Designing a minibinder against Cas2

The binder covers a broad surface of beta strands, with adjoining loops and helix edges, on the CRISPR-associated endoribonuclease Cas2 from Gammaproteobacteria. This surface mixes hydrophobic side chains, polar groups and exposed backbone.

Target sequence: MRNIWIVCYDISNNKRRYRLDKLLSEYGMRIQFSVYETIVSKDGFNALRNKINSIIDIEEDKVNYYRICRWCQDKVILQGKAKIANNHGFTCIC

Starting 64-residue binder: GRVRKGYGLKLKNGTVYPLASEDDDDEVVVVVNNEEVTVSVSELKSAELLKDNGIEIFEFEVVD

Structure prediction before any mutation:
């Protein structure tokens, strides 16, 4: 089973940032500056994190991963002008 | 059905990504580098990484 993970980062070094962007493009797509949407299995997520950890400088760089709820398409009550992200078939709430 | 609160990441273009959350709490699990960390919604709203990227926390209601 695949989950959507939003990956947000702040990488202080240009070379490390370039390598990270290239890696993340293999797992998903950039949805805004320094923010990627990735769709991965549990094993795929673990592999991605290991590769990211080999690129970043843990003392200078920040990477956060946010798991997206898979079960949200027909159950969300929105107020205002927001709309739920739709990628490849469903948007989830948990 | 019941109505409960949910939270999402709202991008600059207005699109919302609903966050997976713990069932009983206004808390979410975030992976920070290599560690799972449980954070409250107020901690999410103040997170510098999200704010610097123009990402807001959006609250919505869910009907079960």
């Amino acid at each position: 089973m695949r989950n959507i993970w939003i990956v947000c980062y702040d990488i202080s070094n240009n070379k490390r940032r370039y390598r990270l962007d290239k890696l993340l493009s293999e797992y998903g797509m950039r949805i805004q500056f320094s923010v990627y949407e990735t769709i991965v299995s549990k094993d795929g997520f673990n592999a991605l994190r290991n590769k990211i950890n080999s690129i970043i400088d843990i003392e200078e760089d920040k990477v956060n991963y946010y798991r997206i709820c898979r079960w949200c398409q027909d159950k969300v009550i929105l107020q205002g002008k927001a709309k739920i992200a739709n990628n490849h078939g469903f948007t989830c709430i948990c | 059905g019941r109505v409960r609160k949910g939270y999402g990441l709202k991008l600059k273009n207005g699109t919302v990504y609903p966050l997976a959350s713990e069932d009983d709490d206004d808390e979410v699990v975030v992976v920070v580098n290599n560690e799972e960390v449980t954070v409250s919604v107020s901690e999410l709203k103040s997170a510098e990484l999200l704010k610097d990227n123009g990402i807001e926390i959006f609250e919505f209601e869910v009907v079960d």

Every structure and effect on binding here is a computed estimate, plausible perhaps, but never measured. Each variant is compared with the parent, meaning the best design so far.

1. Problem: Sort p.Tyr17Asn with p.Leu50Ile into one of three bins: stronger binder, weaker binder, or no change. Solution: A much weaker binder, by prediction. In the parent, binder Tyr17 lies against target Ile6, Ile31, Ile68 and Ala85 and hydrogen-bonds to target Glu37, while binder Leu50 rests on target Tyr66. The variant cannot be placed reliably. Asparagine is probably too small and polar for the ring's hydrophobic surroundings, though either edit could be responsible.

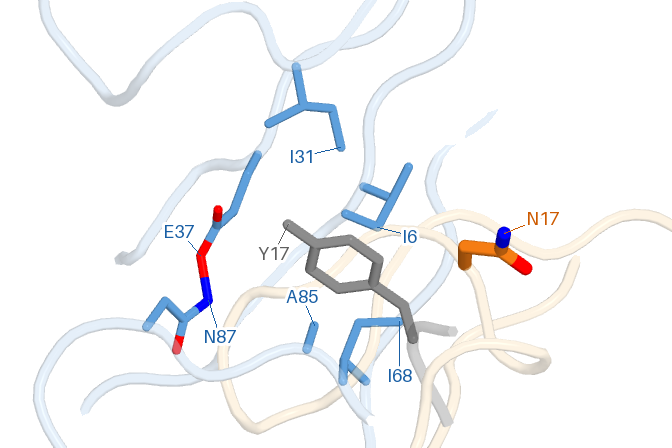
The p.Tyr17Asn edit on the parent's pose near target Ile6, Ile31 and Glu37, with the old side chain gray, the new one orange and target residues blue. The close-ups each come from a single predicted structure, whose polar contacts are dashed; the text goes by what most predictions agree on, which may be fewer bonds.

2. Problem: Should I prioritize p.Pro18Met with p.Glu61Ile when choosing which binders to make? Solution: No, deprioritize it; predicted binding falls. Both positions keep their backbone hydrogen bonds, to target Cys69 and Ile77 respectively. Methionine retains proline's packing against target Cys72 and Ile84 and adds Gln73 and Val76, so the local contacts do not explain the decline. Repulsion may contribute, as binder Asp52 now approaches target Asp10.

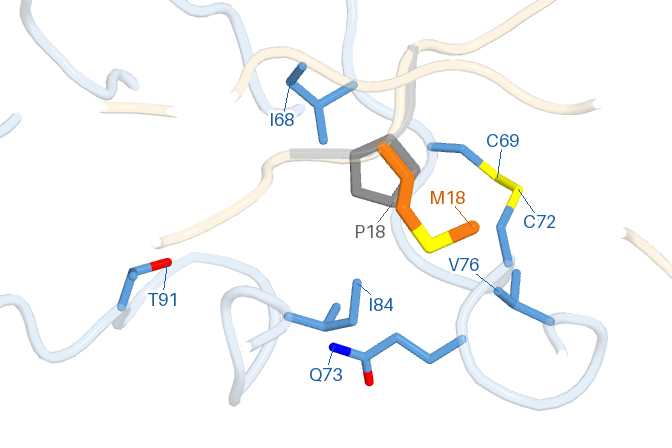
The p.Pro18Met edit with target Cys69, Cys72, Gln73, Val76 and Ile84.

3. Problem: Does p.Ala20Gly with p.Leu50Val render the binder less effective at binding the target? Solution: Yes, far less effective in the model. Binder Ala20, in a loop, pairs its backbone with target Arg67 and nestles against Arg67 and Cys69. Glycine loses that hold, perhaps through added flexibility. Binder Val50 still reaches target Tyr66, but binder Leu19, Val30 and Val31 lose packing.

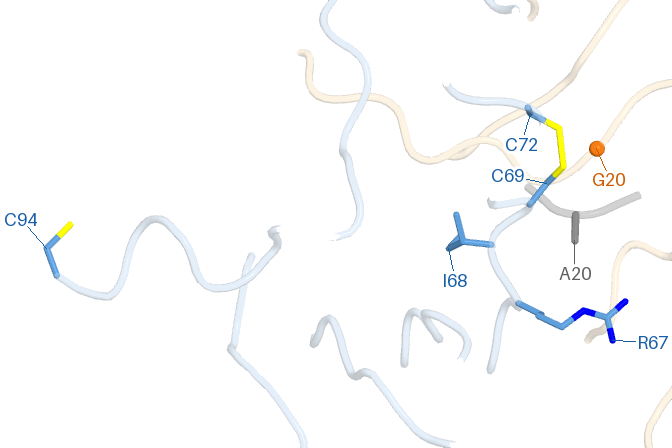
The p.Ala20Gly edit with target Arg67, Cys69 and Cys72.

4. Problem: Is binding impaired by p.Leu9Ala with p.Ala20Gly? Solution: Yes, predicted binding is severely impaired. Binder Leu9, on the first strand, bridges target Ile6 and Tyr66 in the parent, whereas the variant has no dependable bound arrangement. Alanine may leave a hydrophobic gap while glycine loosens the loop, but their effects cannot be separated.

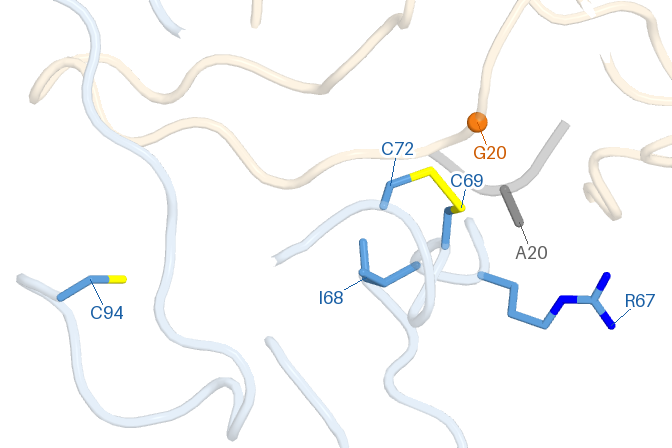
The p.Ala20Gly edit beside target Arg67, Ile68 and Cys69.

5. Problem: I only have budget for variants that improve binding. Does p.Ala47Asp with p.Glu61Thr qualify? Solution: It qualifies; predicted binding goes up. Binder Ala47, in a loop, has no lasting contact, but aspartate hydrogen-bonds to target Tyr66, whose hydroxyl suits a carboxylate. Binder Leu44 replaces Leu19 against that ring, and binder Thr61 keeps the backbone bond to target Ile77. The new hydrogen bond is a plausible cause, though neither edit is tested alone. Both carry forward into the new parent.

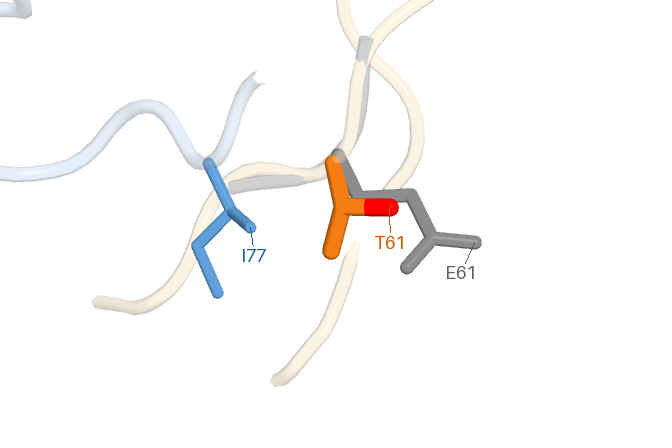
The p.Glu61Thr edit beside target Ile77.

6. Problem: If p.Leu9Arg and p.Phe60Ala were made, would you call the result a stronger or weaker binder? Solution: Much weaker, as modelled. No trustworthy pose emerges. Arginine would bring charge to where binder Leu9 meets target Ile6 and Tyr66, and alanine removes the ring that the binder's last strand lays on target Val76. Either change could disrupt hydrophobic packing.

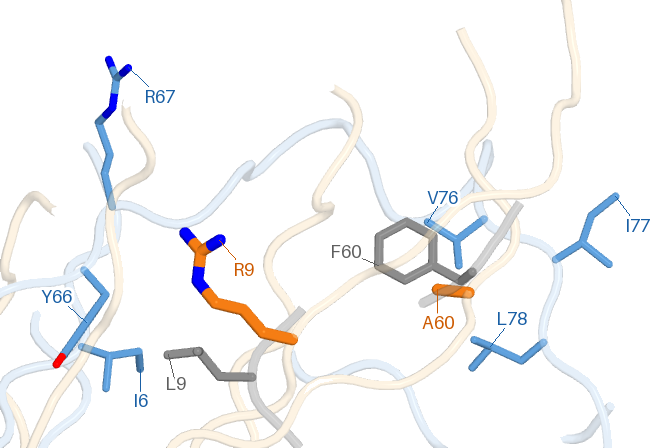
The p.Leu9Arg and p.Phe60Ala edits on the parent's pose, with target Ile6, Tyr66 and Val76.

7. Problem: Sort p.Asn34Arg with p.Asn53Thr: stronger binder, weaker binder, or no change? Solution: A weaker binder is predicted. At binder loop position 34, arginine loses asparagine's hydrogen bond to target Arg49, possibly because like charges repel. Binder Thr53, in the second helix, preserves the contacts with target Gln32 and Val35. Binder Asp47 also trades its bond to target Tyr66 for a salt bridge with target Lys62.

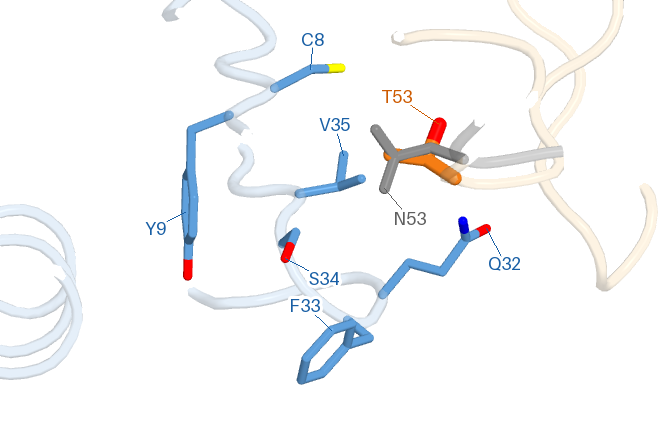
The p.Asn53Thr edit with target Gln32 and Val35.

8. Problem: Should I prioritize making p.Val16Lys with p.Asp64Trp? Solution: No particular reason; expected binding is about unchanged. On the binder's second strand, lysine gives up Val16's backbone bonds to target Lys83 and Ala85 and its packing against target Ile84. The binder's last residue is scarcely engaged either way. New contacts, including binder Phe60 with target Cys72 and binder Val62 with target Trp71, may compensate. Neither edit is kept.

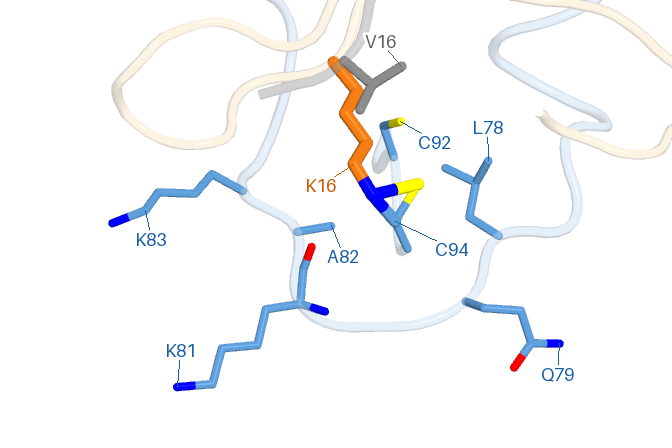
The p.Val16Lys edit with target Gln79, Lys83 and Cys94.

9. Problem: Does p.Leu11Gln with p.Leu50Phe make the binder less effective? Solution: Yes, it is predicted to bind far less well. In the parent, binder Leu11 touches target Ile31 and binder Leu50 touches target Tyr66; the variant's placement is uncertain. Glutamine may be too polar for the first site, or phenylalanine too bulky for the second.

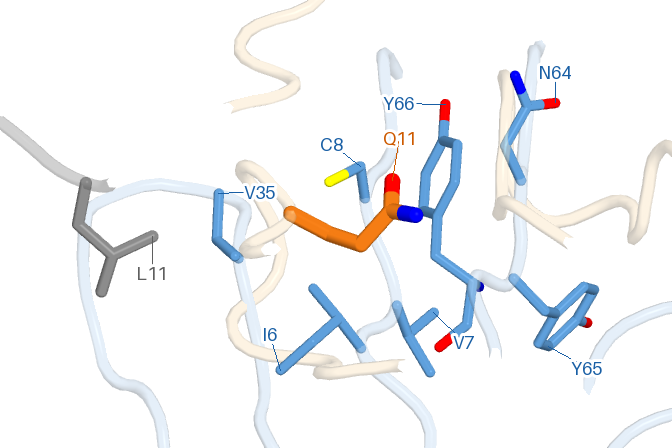
The p.Leu11Gln edit on the parent's pose, with target Ile6, Cys8, Val35 and Tyr66.

10. Problem: Is binding impaired by p.Lys12Arg with p.Leu50Lys? Solution: Yes, heavily impaired in the prediction. At binder loop position 12, arginine keeps the backbone hydrogen bond to target Gln32 but no longer packs against it. Binder Lys50 only grazes target Tyr66, suggesting that a flexible, charged chain is a poor substitute for leucine against this ring.

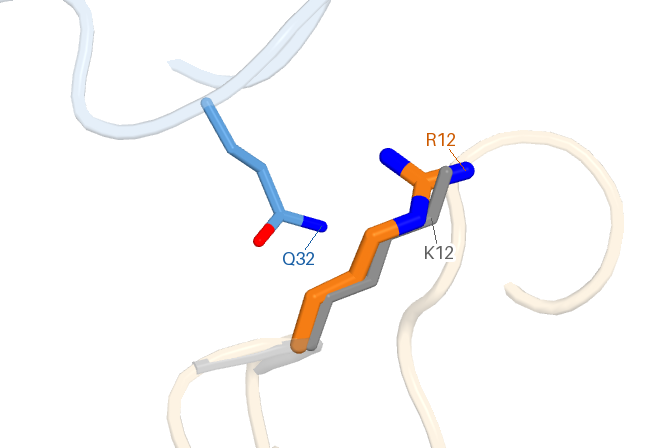
The p.Lys12Arg edit beside target Gln32.

11. Problem: My budget covers only improved binders. Does p.Ala20Lys with p.Phe58Ile qualify? Solution: It doesn't; computed binding is essentially flat, and the parent stays. Unlike glycine, lysine at binder position 20 preserves alanine's contacts with target Arg67 and Cys69, so backbone shape may matter more there than size. Binder Ile58 loses phenylalanine's contact with target Ala82, and binder Asn33 releases target Val63, with no evident net cost.

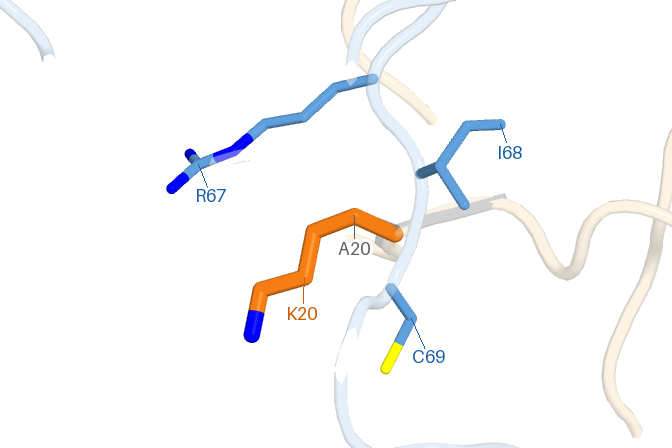
The p.Ala20Lys edit with target Arg67, Ile68 and Cys69.

12. Problem: With p.Tyr17Phe and p.Ile55Arg, would you call the binder stronger or weaker? Solution: Far weaker, by computation. The variant finds no convincing position on the target. Phenylalanine lacks the hydroxyl that binder Tyr17 offers target Glu37, and arginine puts charge where the binder's loop residue Ile55 meets target Val35. Both are plausible causes, so the hydroxyl's own worth remains unknown.

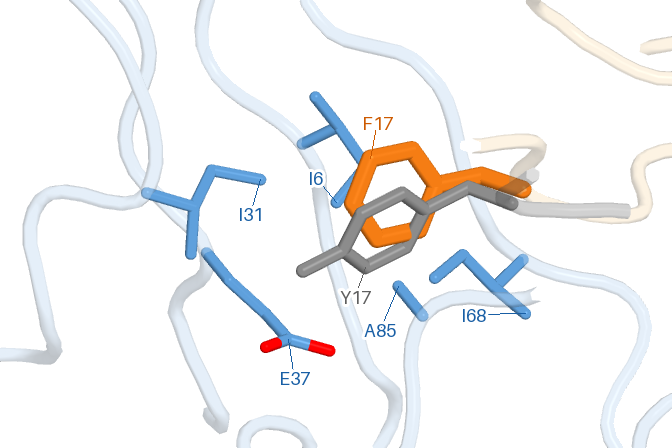
The p.Tyr17Phe edit with target Ile6, Ile31, Glu37 and Ile68.

13. Problem: Which bin fits p.Thr15Glu with p.Asp64Glu: stronger binder, weaker binder, or no change? Solution: No appreciable change is predicted. Binder Glu15 leans on target Ala85 as threonine does, and binder Glu64, like aspartate, merely brushes target Lys75. Both positions appear to tolerate glutamate, but neither edit carries forward.

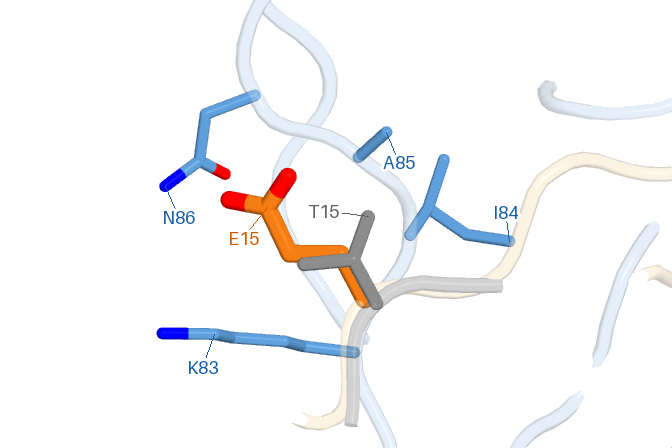
The p.Thr15Glu edit with target Lys83, Ile84 and Ala85.

14. Problem: Should I give priority to p.Leu49Phe with p.Leu50Lys? Solution: No; modelled binding falls steeply. Binder Leu49, in the second helix, fits among target Cys8, Tyr9, Asp10, Lys62 and Asn64, whereas phenylalanine only skims Asn64. Binder Lys50 leaves target Tyr66, as do binder Leu44 and Asp47. Added bulk and charge together seem to unseat this helix.

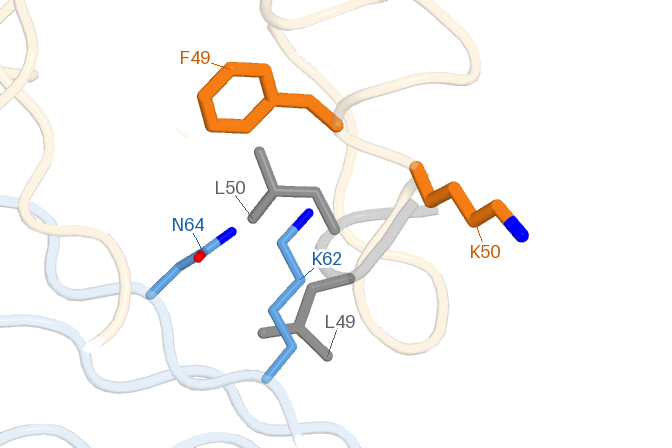
The p.Leu49Phe and p.Leu50Lys edits, with the parent laid onto the variant's pose, near target Lys62 and Asn64.

15. Problem: Does p.Val29Pro with p.Val30Ala render the binder less effective? Solution: No, it is predicted to be more effective. On the binder's third strand, Val29 hardly reaches target Arg67, but Pro29 packs against it and forms a backbone hydrogen bond. Proline's ring may hold its carbonyl in a suitable orientation. Binder Ala30 gives up most of valine's contact with target Tyr66, while binder Glu36 gains a salt bridge to target Arg49. The credit belongs to the pair, and both edits join the parent.

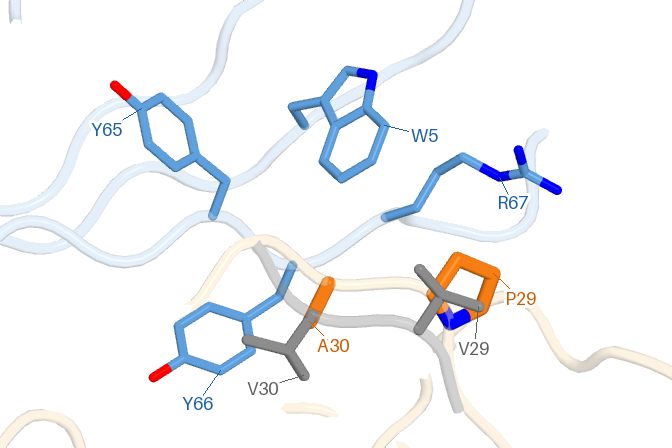
The p.Val29Pro and p.Val30Ala edits with target Trp5, Tyr65, Tyr66 and Arg67.

16. Problem: Is binding impaired by p.Tyr17Ile with p.Val28Ala? Solution: Yes, expected binding is impaired. Binder Ile17 still touches target Ile6 and Ile68 but loses target Ile31, Ala85 and Glu37, including the hydrogen bond. It apparently supplies only part of tyrosine's reach and none of its polarity. Binder Ala28 loses just a glancing contact with target Arg67.

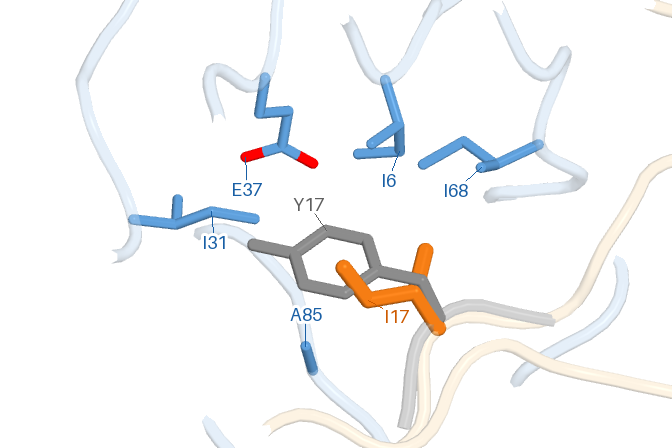
The p.Tyr17Ile edit with target Ile6, Ile31, Glu37, Ile68 and Ala85.

17. Problem: I can afford only variants that improve binding. Does p.Leu50Lys with p.Phe60Val qualify? Solution: It doesn't; predicted binding drops sharply. Binder Lys50 fails to keep leucine's contact with target Tyr66. Binder Val60 loses phenylalanine's packing against target Val76, probably being too short, and only grazes target Ile77 and Leu78.

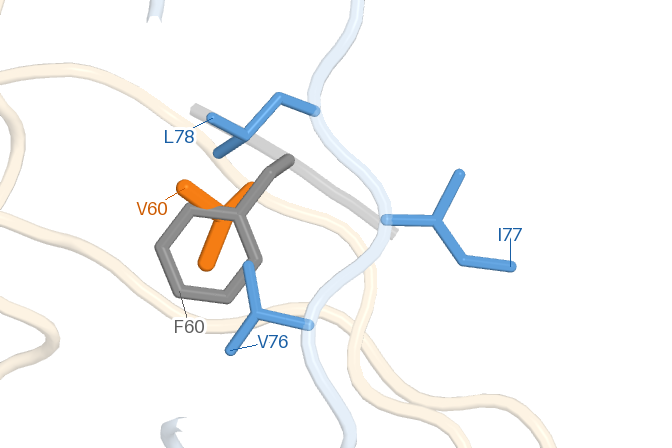
The p.Phe60Val edit with target Val76, Ile77 and Leu78.

18. Problem: If p.Pro18Leu and p.Asp47Leu were made, would the binder be stronger or weaker? Solution: Much weaker, according to the prediction. Binder Leu18 keeps the backbone bond to target Cys69 but exchanges target Ile84 for Val76. Binder Leu47 touches target Tyr66 without aspartate's hydrogen bond, and binder Pro29 loses its bond to target Arg67. Hydrophobic contact seemingly does not make up for these polar links.

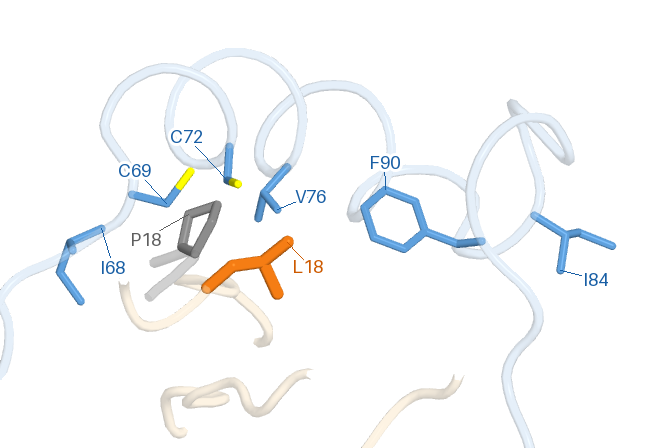
The p.Pro18Leu edit with target Cys69, Cys72, Val76 and Ile84.

19. Problem: Sort p.Tyr17Lys with p.Leu49Phe: stronger binder, weaker binder, or no change? Solution: A far weaker binder is expected. No reliable complex is modelled. Lysine might in principle pair with target Glu37, but it lacks the ring that binder Tyr17 sets among the target's isoleucines. Phenylalanine may again fit poorly where binder Leu49 meets target Cys8 and Asn64.

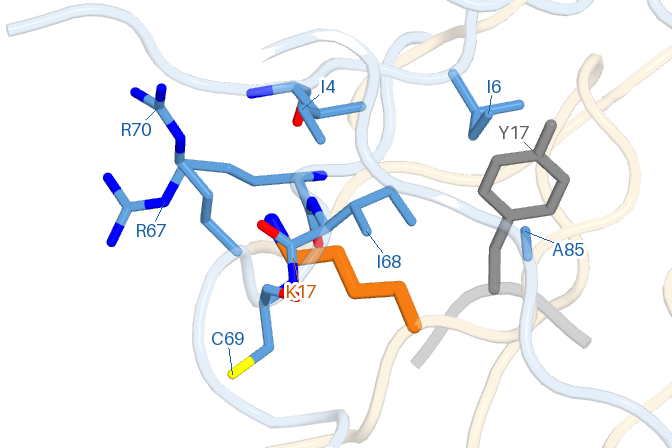
The p.Tyr17Lys edit on the parent's pose, with target Ile6, Ile68 and Ala85.

The best design is variant 15, which carries p.Val29Pro, p.Val30Ala, p.Ala47Asp and p.Glu61Thr. It is predicted to bind better than the starting design, and its interface is modelled with confidence.

Final sequence: GRVRKGYGLKLKNGTVYPLASEDDDDEVPAVVNNEEVTVSVSELKSDELLKDNGIEIFEFTVVD

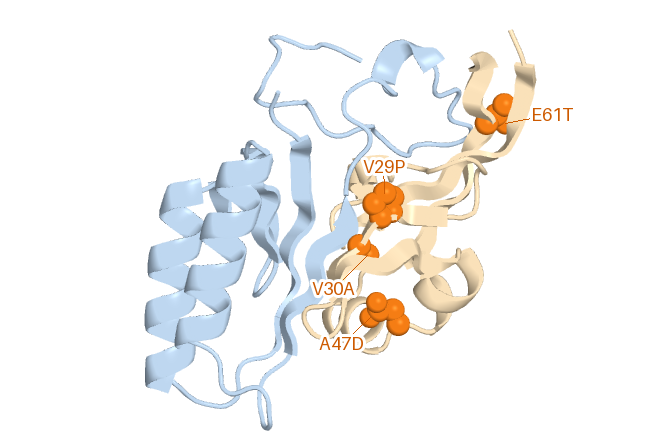
The final complex, with the target pale blue, the binder pale orange and side chains that differ from the start as orange spheres.

What does this target want from a binder? Because all edits come in pairs, single-position preferences are inferences. The predictions favor a closely fitted hydrophobic center: binder Tyr17 among target Ile6, Ile31 and Ile68 with its hydroxyl on Glu37, binder Leu9 and Leu50 against target Tyr66, and binder Leu49 beside target Cys8 and Asn64. They also favor keeping binder Leu11, Ile55 and Phe60 over target Ile31, Val35 and Val76, respectively.

Around that center, the predictions favor a hydrogen-bond acceptor such as binder Asp47 for target Tyr66, and binder Asn34 and Glu36 facing target Arg49. Backbone pairing runs through binder Pro18, Ala20, Pro29, Val31, Thr61 and Val63. Binder positions 15, 16, 58 and 64 appear more forgiving, and position 20 accepts lysine. The changes to avoid, as modelled, are charged or polar replacements at the hydrophobic positions, resized or reshaped central side chains, glycine at binder position 20 and replacement of binder Pro18.